Researcher: The site has a lysine on a loop just past a long, greasy helix. What protein is this?

Modeller: It is an RlpA-like protein double-psi beta-barrel domain-containing protein from Chironomidae. The structures we discuss are models, and every effect on binding is calculated from them rather than measured.

Researcher: The target sequence is MNSHQFYLAILCLVAASLINGDSLPKQLFKGDITYYYEWRGNYGSCALNKSLSDPYQVAALSRHWMKLPKNITNPNNHPLCEEQHCVKINGKRSSVVLKVSDTCYGCRPYDVDIADKIYPLLDDPRKGRIKMTWRFIDCKFLEN

The starting minibinder, our first template, is SQAEFLLKKWGRVLKKLKMDPDLAKLFEKFAKAKPGATADEGEDMVYKYAKSTKNPKMKAALMDVLLN

Predicted starting complex, target first:
Amino acid sequence: MNSHQFYLAILCLVAASLINGDSLPKQLFKGDITYYYEWRGNYGSCALNKSLSDPYQVAALSRHWMKLPKNITNPNNHPLCEEQHCVKINGKRSSVVLKVSDTCYGCRPYDVDIADKIYPLLDDPRKGRIKMTWRFIDCKFLEN
Amino acid sequence: SQAEFLLKKWGRVLKKLKMDPDLAKLFEKFAKAKPGATADEGEDMVYKYAKSTKNPKMKAALMDVLLN
């Protein structure tokens, strides 16, 4: 494959993402990452349970994402609650992959709220509110 | 933007792998995907290849791009 063919293949992939309408955006977002001290991981607006190998590998997203579509009345049935929807958060120390599980009512649109036990993997919790990048990712990358 | 992110993401593959023949085969397979394939479906094809390939440079580079 020559360089022209490679550029055409990349352009087709980008066009497919714009035209064919994937359910979730693929870019990085930037927002504050915060944590709950009482976070246990297995309950939230998605009503997830002990199916996760680590009950703290969960994240709450803002109402910007978690507002119920008009055809859904039960928060447990929000499309982001489906088994494939995770987020990857990029911190100074490392990145983590977490299952979308809950709604953060106090979050700004791109903020993410996580378990206090997970936060130290990303950065020092004593620094206060820290902006990090994150994106949606398939839960096949969730660490067991 | 989403387009900018995807161009940077897949551009890393080119820098690591250049013109590896297995890379050419992978993109040929993606180009033959049914009309209307989504970017998620394209990523799934790449993931399945990366899991099964015997080419360690392809496996490492593709898994890194898929994750990051």

Round one is Phe5Met/Phe30Met. Binder Phe5 rests against that lysine, target Lys26, along with Gln27, Leu28 and Arg135, while binder Phe30 touches target Leu13. What happens?

Modeller: The pair is predicted to be severely damaging, and no reliable pose emerges. Methionine is hydrophobic too, but may lack the flat, rigid surface needed at one or both positions.

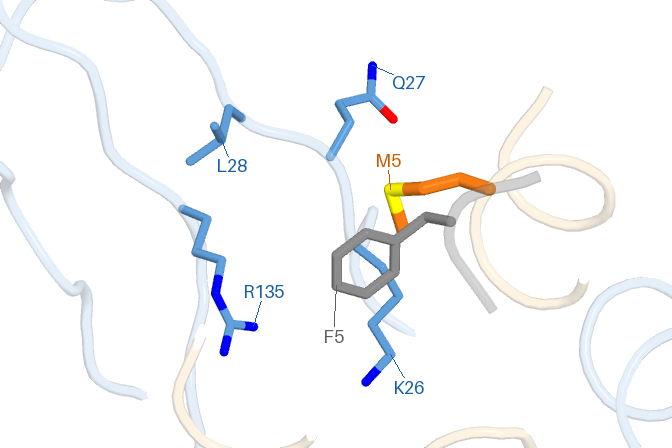
Phe5Met beside target Lys26, Gln27, Leu28 and Arg135, with the old side chain gray, the new one orange and target residues blue. Throughout, dashed lines are the polar contacts of just the one model drawn; the text follows the consensus of the predictions, so the two can differ.

Researcher: What about Leu6Phe/Lys9Glu? Binder Leu6 contacts target Val14 and Lys26, and binder Lys9 sits near the like charge of target Arg135.

Modeller: It badly underperforms in silico, with no dependable placement. Reversing the charge looks favorable on paper, so the larger ring may be crowding the interface, but the two effects cannot be separated.

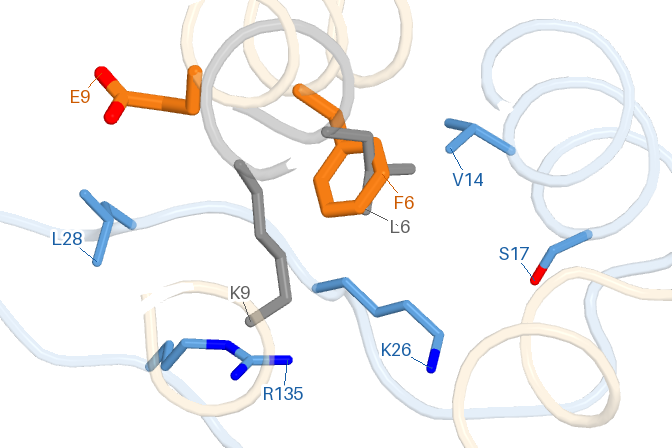
Leu6Phe/Lys9Glu near target Val14, Lys26 and Arg135.

Researcher: And Ala39Ser/Leu67Ile? Binder Ala39 touches target Ser17 and Lys26, and its backbone hydrogen-bonds to Asp22. Binder Leu67 lies against target Lys88 and Phe141, with a backbone bond to Arg135.

Modeller: This is predicted to strengthen binding and becomes the template. Both backbone bonds persist, Ile67 keeps the same partners, and binder Met19 gains target Ser3, though Ser39 loses the alanine's packing. These contacts do not clearly explain the gain.

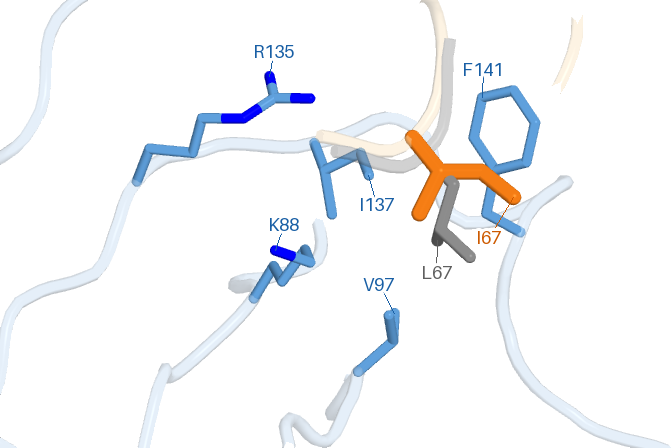
Leu67Ile among target Lys88, Arg135, Ile137 and Phe141.

Researcher: Next is Leu14Glu/Tyr47Asp/Ile67Leu. Binder Leu14 meets target Phe6, Tyr7 and Ile10, Tyr47 meets target Lys140 and Phe141, and Ile67 has the contacts you just described.

Modeller: Binding is predicted to weaken sharply, and the pose becomes uncertain. Leu67 was accommodated at the start, so suspicion falls on the two acids, which are costly to bury against hydrophobic surfaces.

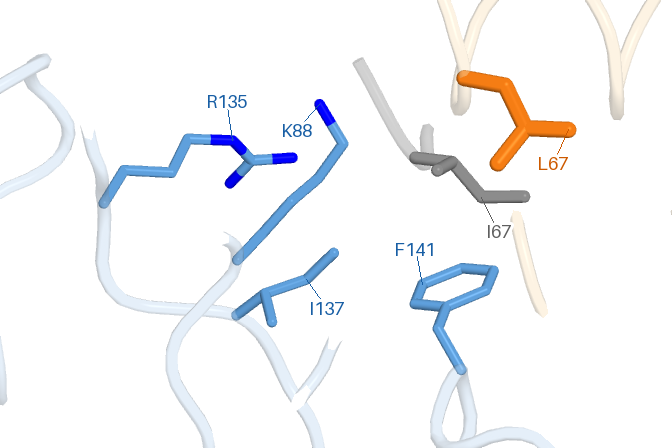
Ile67Leu beside target Lys88, Arg135 and Phe141.

Researcher: How does Phe5Ser/Asn68Thr fare? Binder Phe5 spans target Lys26 to Leu28 and Arg135, and Asn68 hydrogen-bonds to target Lys88.

Modeller: It falls far below the template in silico and finds no convincing pose. Serine probably leaves the ring's space unfilled, and threonine may not reach the lysine.

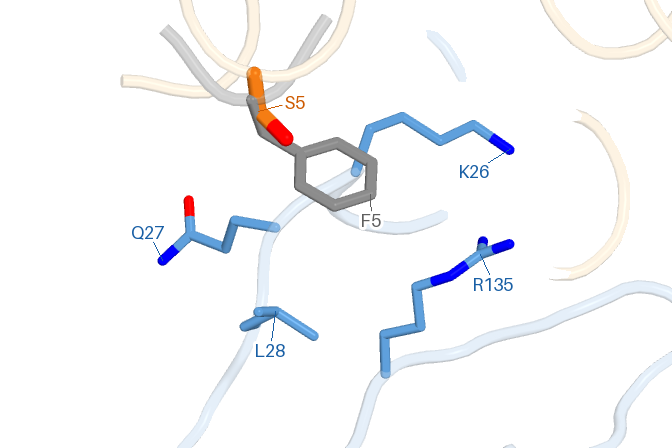
Phe5Ser with target Lys26, Gln27, Leu28 and Arg135.

Researcher: Take Phe5Leu/Leu7Gln, which changes that same ring and a binder leucine touching target Val14.

Modeller: That underperforms in silico, again without a trustworthy pose. Leucine may replace the ring only partly, while glutamine brings a polar amide to a greasy helix.

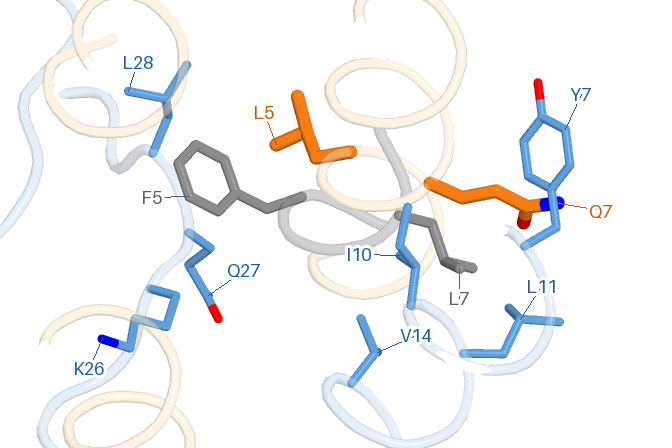
Phe5Leu/Leu7Gln near target Ile10, Val14, Lys26 and Leu28.

Researcher: What of Ala31Lys/Ile67Leu? Binder Ala31 has no consistent target partner, and Ile67 sits on target Lys88 and Phe141.

Modeller: The prediction is heavy damage, with no settled binding mode. The reversion may give up some of the earlier gain, and a charge at binder position 31 may be unwelcome, but the contacts leave the cause open.

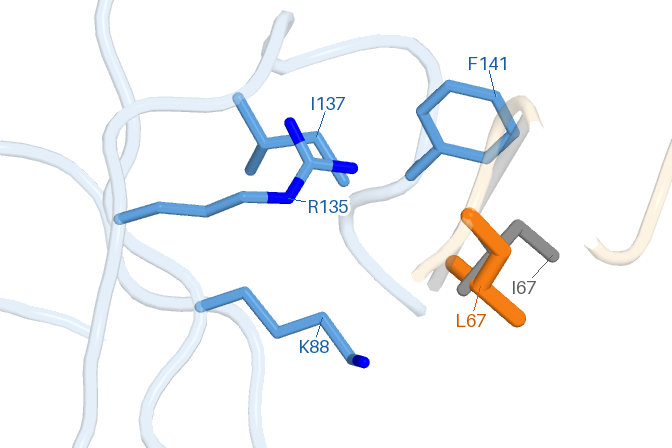
Ile67Leu against target Lys88, Arg135 and Phe141.

Researcher: Then Trp10Ile/Phe27Tyr. Binder Trp10 covers target Ile10 and Leu13, and Phe27 covers target Phe6 and Ala9.

Modeller: Predicted binding is much weaker, and the binder cannot be placed with confidence. Isoleucine offers far less surface than tryptophan, and tyrosine may push a hydroxyl into a nonpolar contact. Either could be responsible.

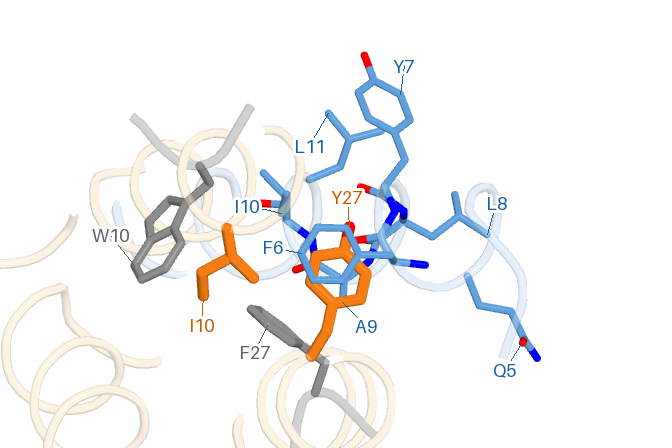
Trp10Ile/Phe27Tyr along target Phe6, Ala9 and Ile10.

Researcher: How about Phe5Leu/Glu28Arg/Phe30Val? Binder Phe5 is on the target's Lys26 loop, Glu28 touches target Met1, and Phe30 touches target Leu13.

Modeller: It underperforms by a wide margin in silico, leaving the pose unresolved. Every variant lacking Phe5 has lost ground, which suggests the ring matters, although each carries other mutations too.

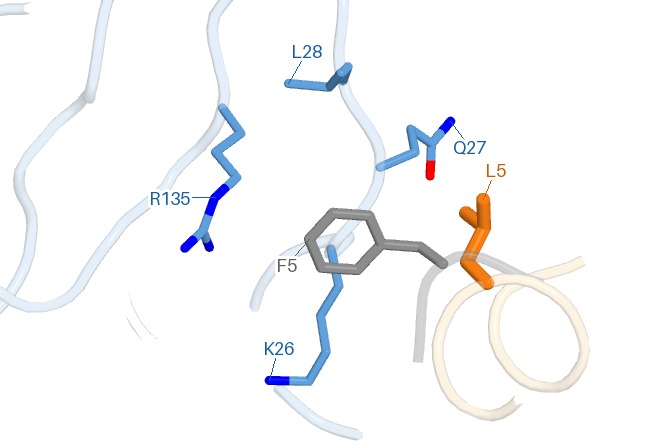
Phe5Leu facing target Lys26, Gln27, Leu28 and Arg135.

Researcher: Consider Leu66Arg/Asn68Ser. Binder Leu66 contacts target Phe141 and bonds through its backbone to Arg135, while Asn68 bonds to target Lys88.

Modeller: These are predicted to be highly damaging, and no clear complex forms. Arginine would add positive charge to an already basic patch, and serine may be too short to keep the hydrogen bond.

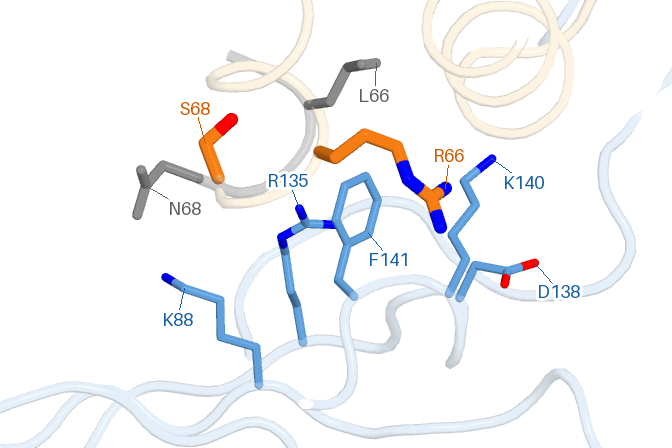
Leu66Arg/Asn68Ser near target Lys88, Arg135, Lys140 and Phe141.

Researcher: And Thr38Gln/Tyr47Ile/Ile67Asp? Binder Thr38 touches target Asn20 and hydrogen-bonds to Asp22. Tyr47 and Ile67 both lean on target Phe141, and on Lys140 and Lys88 respectively.

Modeller: The trio strongly underperforms in silico, with no credible pose. Changing two partners of target Phe141 plausibly uncovers its ring, and glutamine may not reproduce threonine's short hydrogen bond.

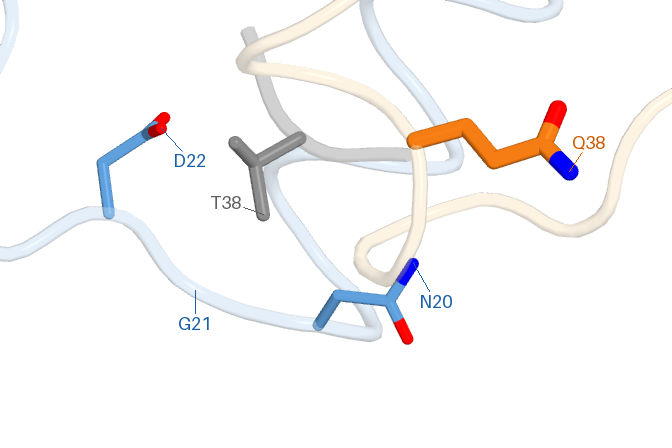
Thr38Gln beside target Asn20, Gly21 and Asp22.

Researcher: What does Leu7Ile/Ala24Phe/Ala37Ser do? Binder Leu7 touches target Val14, Ala24 touches target Met1, and the Ala37 backbone bonds to target Asn20.

Modeller: It is predicted to be tolerated, roughly level with the template, which stays. Binder Phe24 reaches target Phe6 and Ser39 adds a hydrogen bond to target Asp22, but Ile7 only grazes target Leu11, and Ser37 only brushes target Asn20. Gains and losses may cancel.

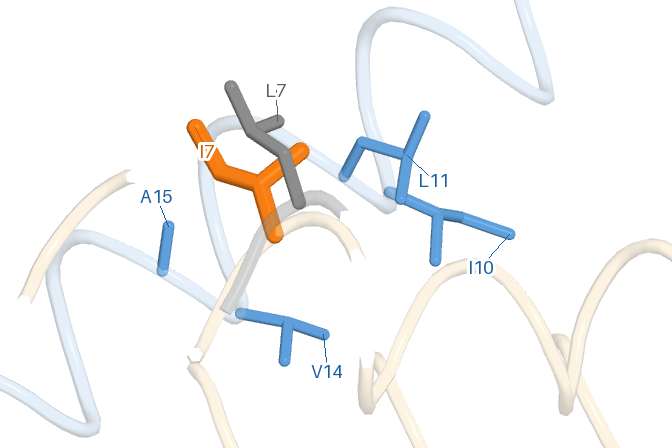
Leu7Ile near target Ile10, Leu11, Val14 and Ala15.

Researcher: Next comes Met19Lys/Leu26Ala. Binder Met19 contacts target Asn2, Ser3 and Phe6, and Leu26 has no lasting target contact.

Modeller: This greatly outperforms the template in silico and replaces it. Neither new residue holds a steady contact, yet binder Ala3 gains target Leu18, Leu17 gains target Phe6, and Lys18 hydrogen-bonds to target Ser3. Binder Leu23, Phe30 and Ala37 lose their links to target Phe6, Leu13 and Asn20, respectively. The benefit seems indirect, perhaps from the binder's first helix settling better along the target helix.

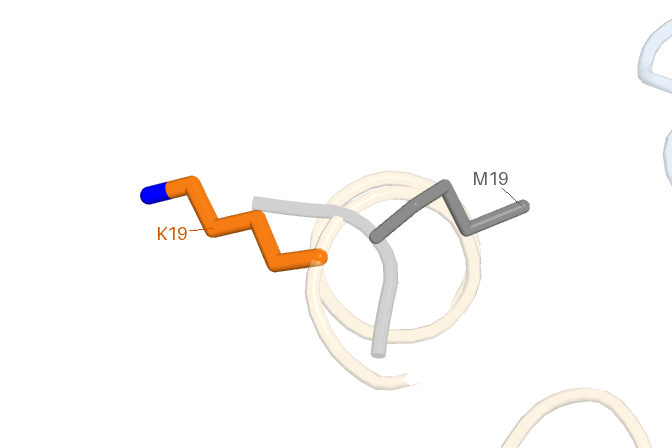
Met19Lys, with no target residue close enough to be drawn.

Researcher: What about Gln2Glu/Lys18Glu/Ala31Met? Binder Gln2 hydrogen-bonds to the backbone of target Lys26, Lys18 bonds to target Ser3, and Ala31 now skims target Met1 and Ala9.

Modeller: The set is predicted to be advantageous and becomes the template. Both glutamates keep those bonds. Binder Glu2 also packs against target Leu18 and Lys26, despite the like charge of Asp22 nearby, and Met31 rests on target Ala9. Binder Trp10 adds target Val14, and Leu14 adds target Tyr7. Fuller hydrophobic coverage and an acid near the lysine may both help, though no mutation is isolated.

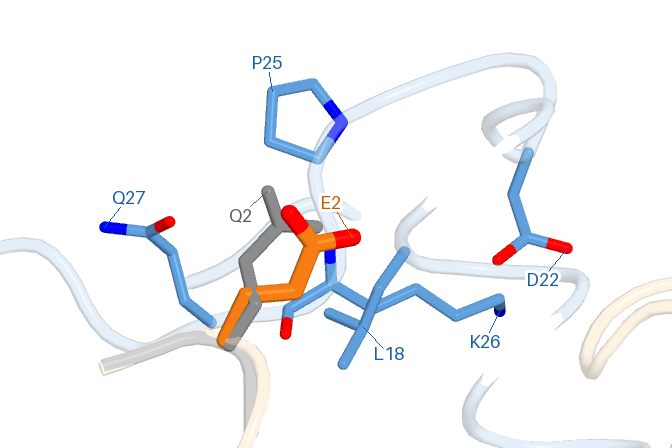
Gln2Glu beside target Leu18, Asp22 and Lys26.

Researcher: And Leu6Arg/Trp10Phe? Binder Leu6 touches target Val14, Leu18 and Lys26, and Trp10 spans target Ile10, Leu13 and Val14.

Modeller: A steep loss of binding is predicted, with no reliable pose. Arginine would put a positive charge between hydrophobic residues and a lysine, and the smaller ring probably covers less of the helix.

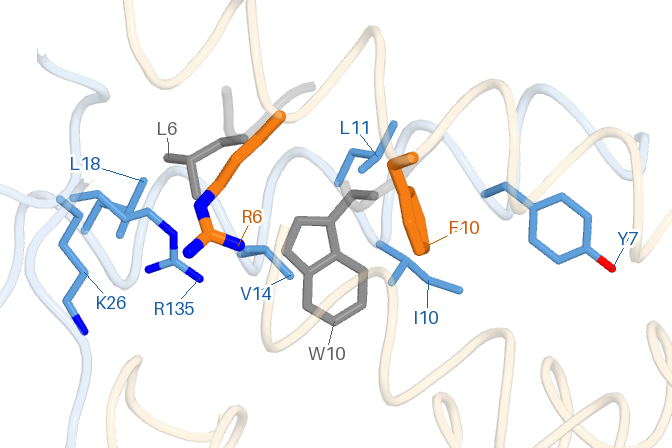
Leu6Arg/Trp10Phe near target Ile10, Val14, Leu18 and Lys26.

Researcher: How does Leu14Met/Glu28Lys compare? Binder Leu14 lies on target Phe6, Tyr7 and Ile10, while Glu28 touches target Met1 and hydrogen-bonds to its backbone.

Modeller: It underperforms in silico, so the template stands. Binder Met14 trades target Phe6 for Ser3, and Lys28 still touches target Met1 but loses the bond. Binder Ser39 and Asp40 also each drop a hydrogen bond, to target Asp22 and Ser23 respectively. Small losses probably add up.

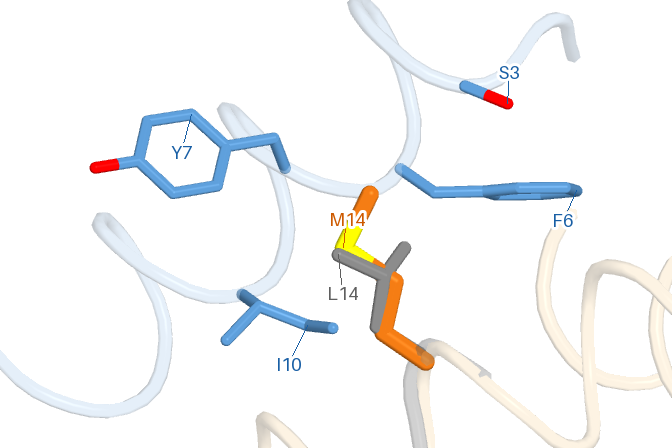
Leu14Met among target Ser3, Phe6, Tyr7 and Ile10.

Researcher: Which design comes out best overall?

Modeller: The one carrying Ala39Ser/Leu67Ile, Met19Lys/Leu26Ala and Gln2Glu/Lys18Glu/Ala31Met. It far outperforms the start in silico, with a confidently modelled interface. Its sequence is SEAEFLLKKWGRVLKKLEKDPDLAKAFEKFMKAKPGATSDEGEDMVYKYAKSTKNPKMKAALMDVLIN

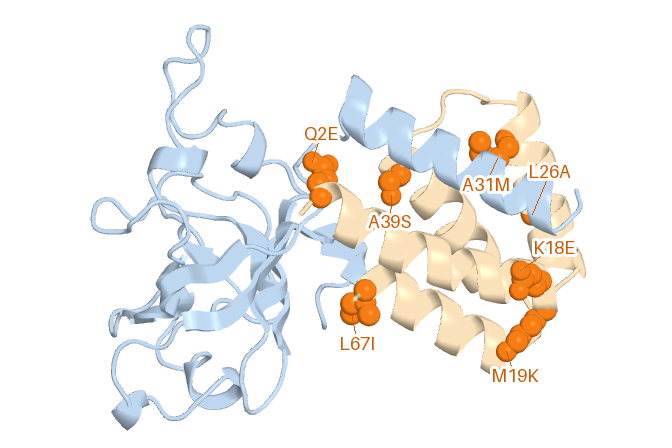
The whole final complex, with the target pale blue, the binder pale orange and side chains that differ from the start as orange spheres.

Researcher: So what does this target want from a binder?

Modeller: The predictions favor hydrophobic cover along the target helix from Phe6 to Leu18, supplied by binder Leu6, Trp10, Leu14 and Phe27, with help from Leu7, Leu17 and Met31. Around target Lys26, they favor an aromatic ring at binder position 5 and acids nearby: Glu2, plus Asp40 and Glu43, which form salt bridges to it. Binder Thr38 and Ser39 provide hydrogen bonds to target Asp22, and Glu28 provides one to target Met1. At target Phe141, the preference is for bulky, uncharged side chains, binder Tyr47, Leu66 and Ile67, with Asn68 bonding to target Lys88.

They disfavor shrinking the aromatics at binder positions 5 and 10, or placing charges at 6, 14, 47, 66 and 67. Because the mutations come in groups, these preferences are inferences from combinations.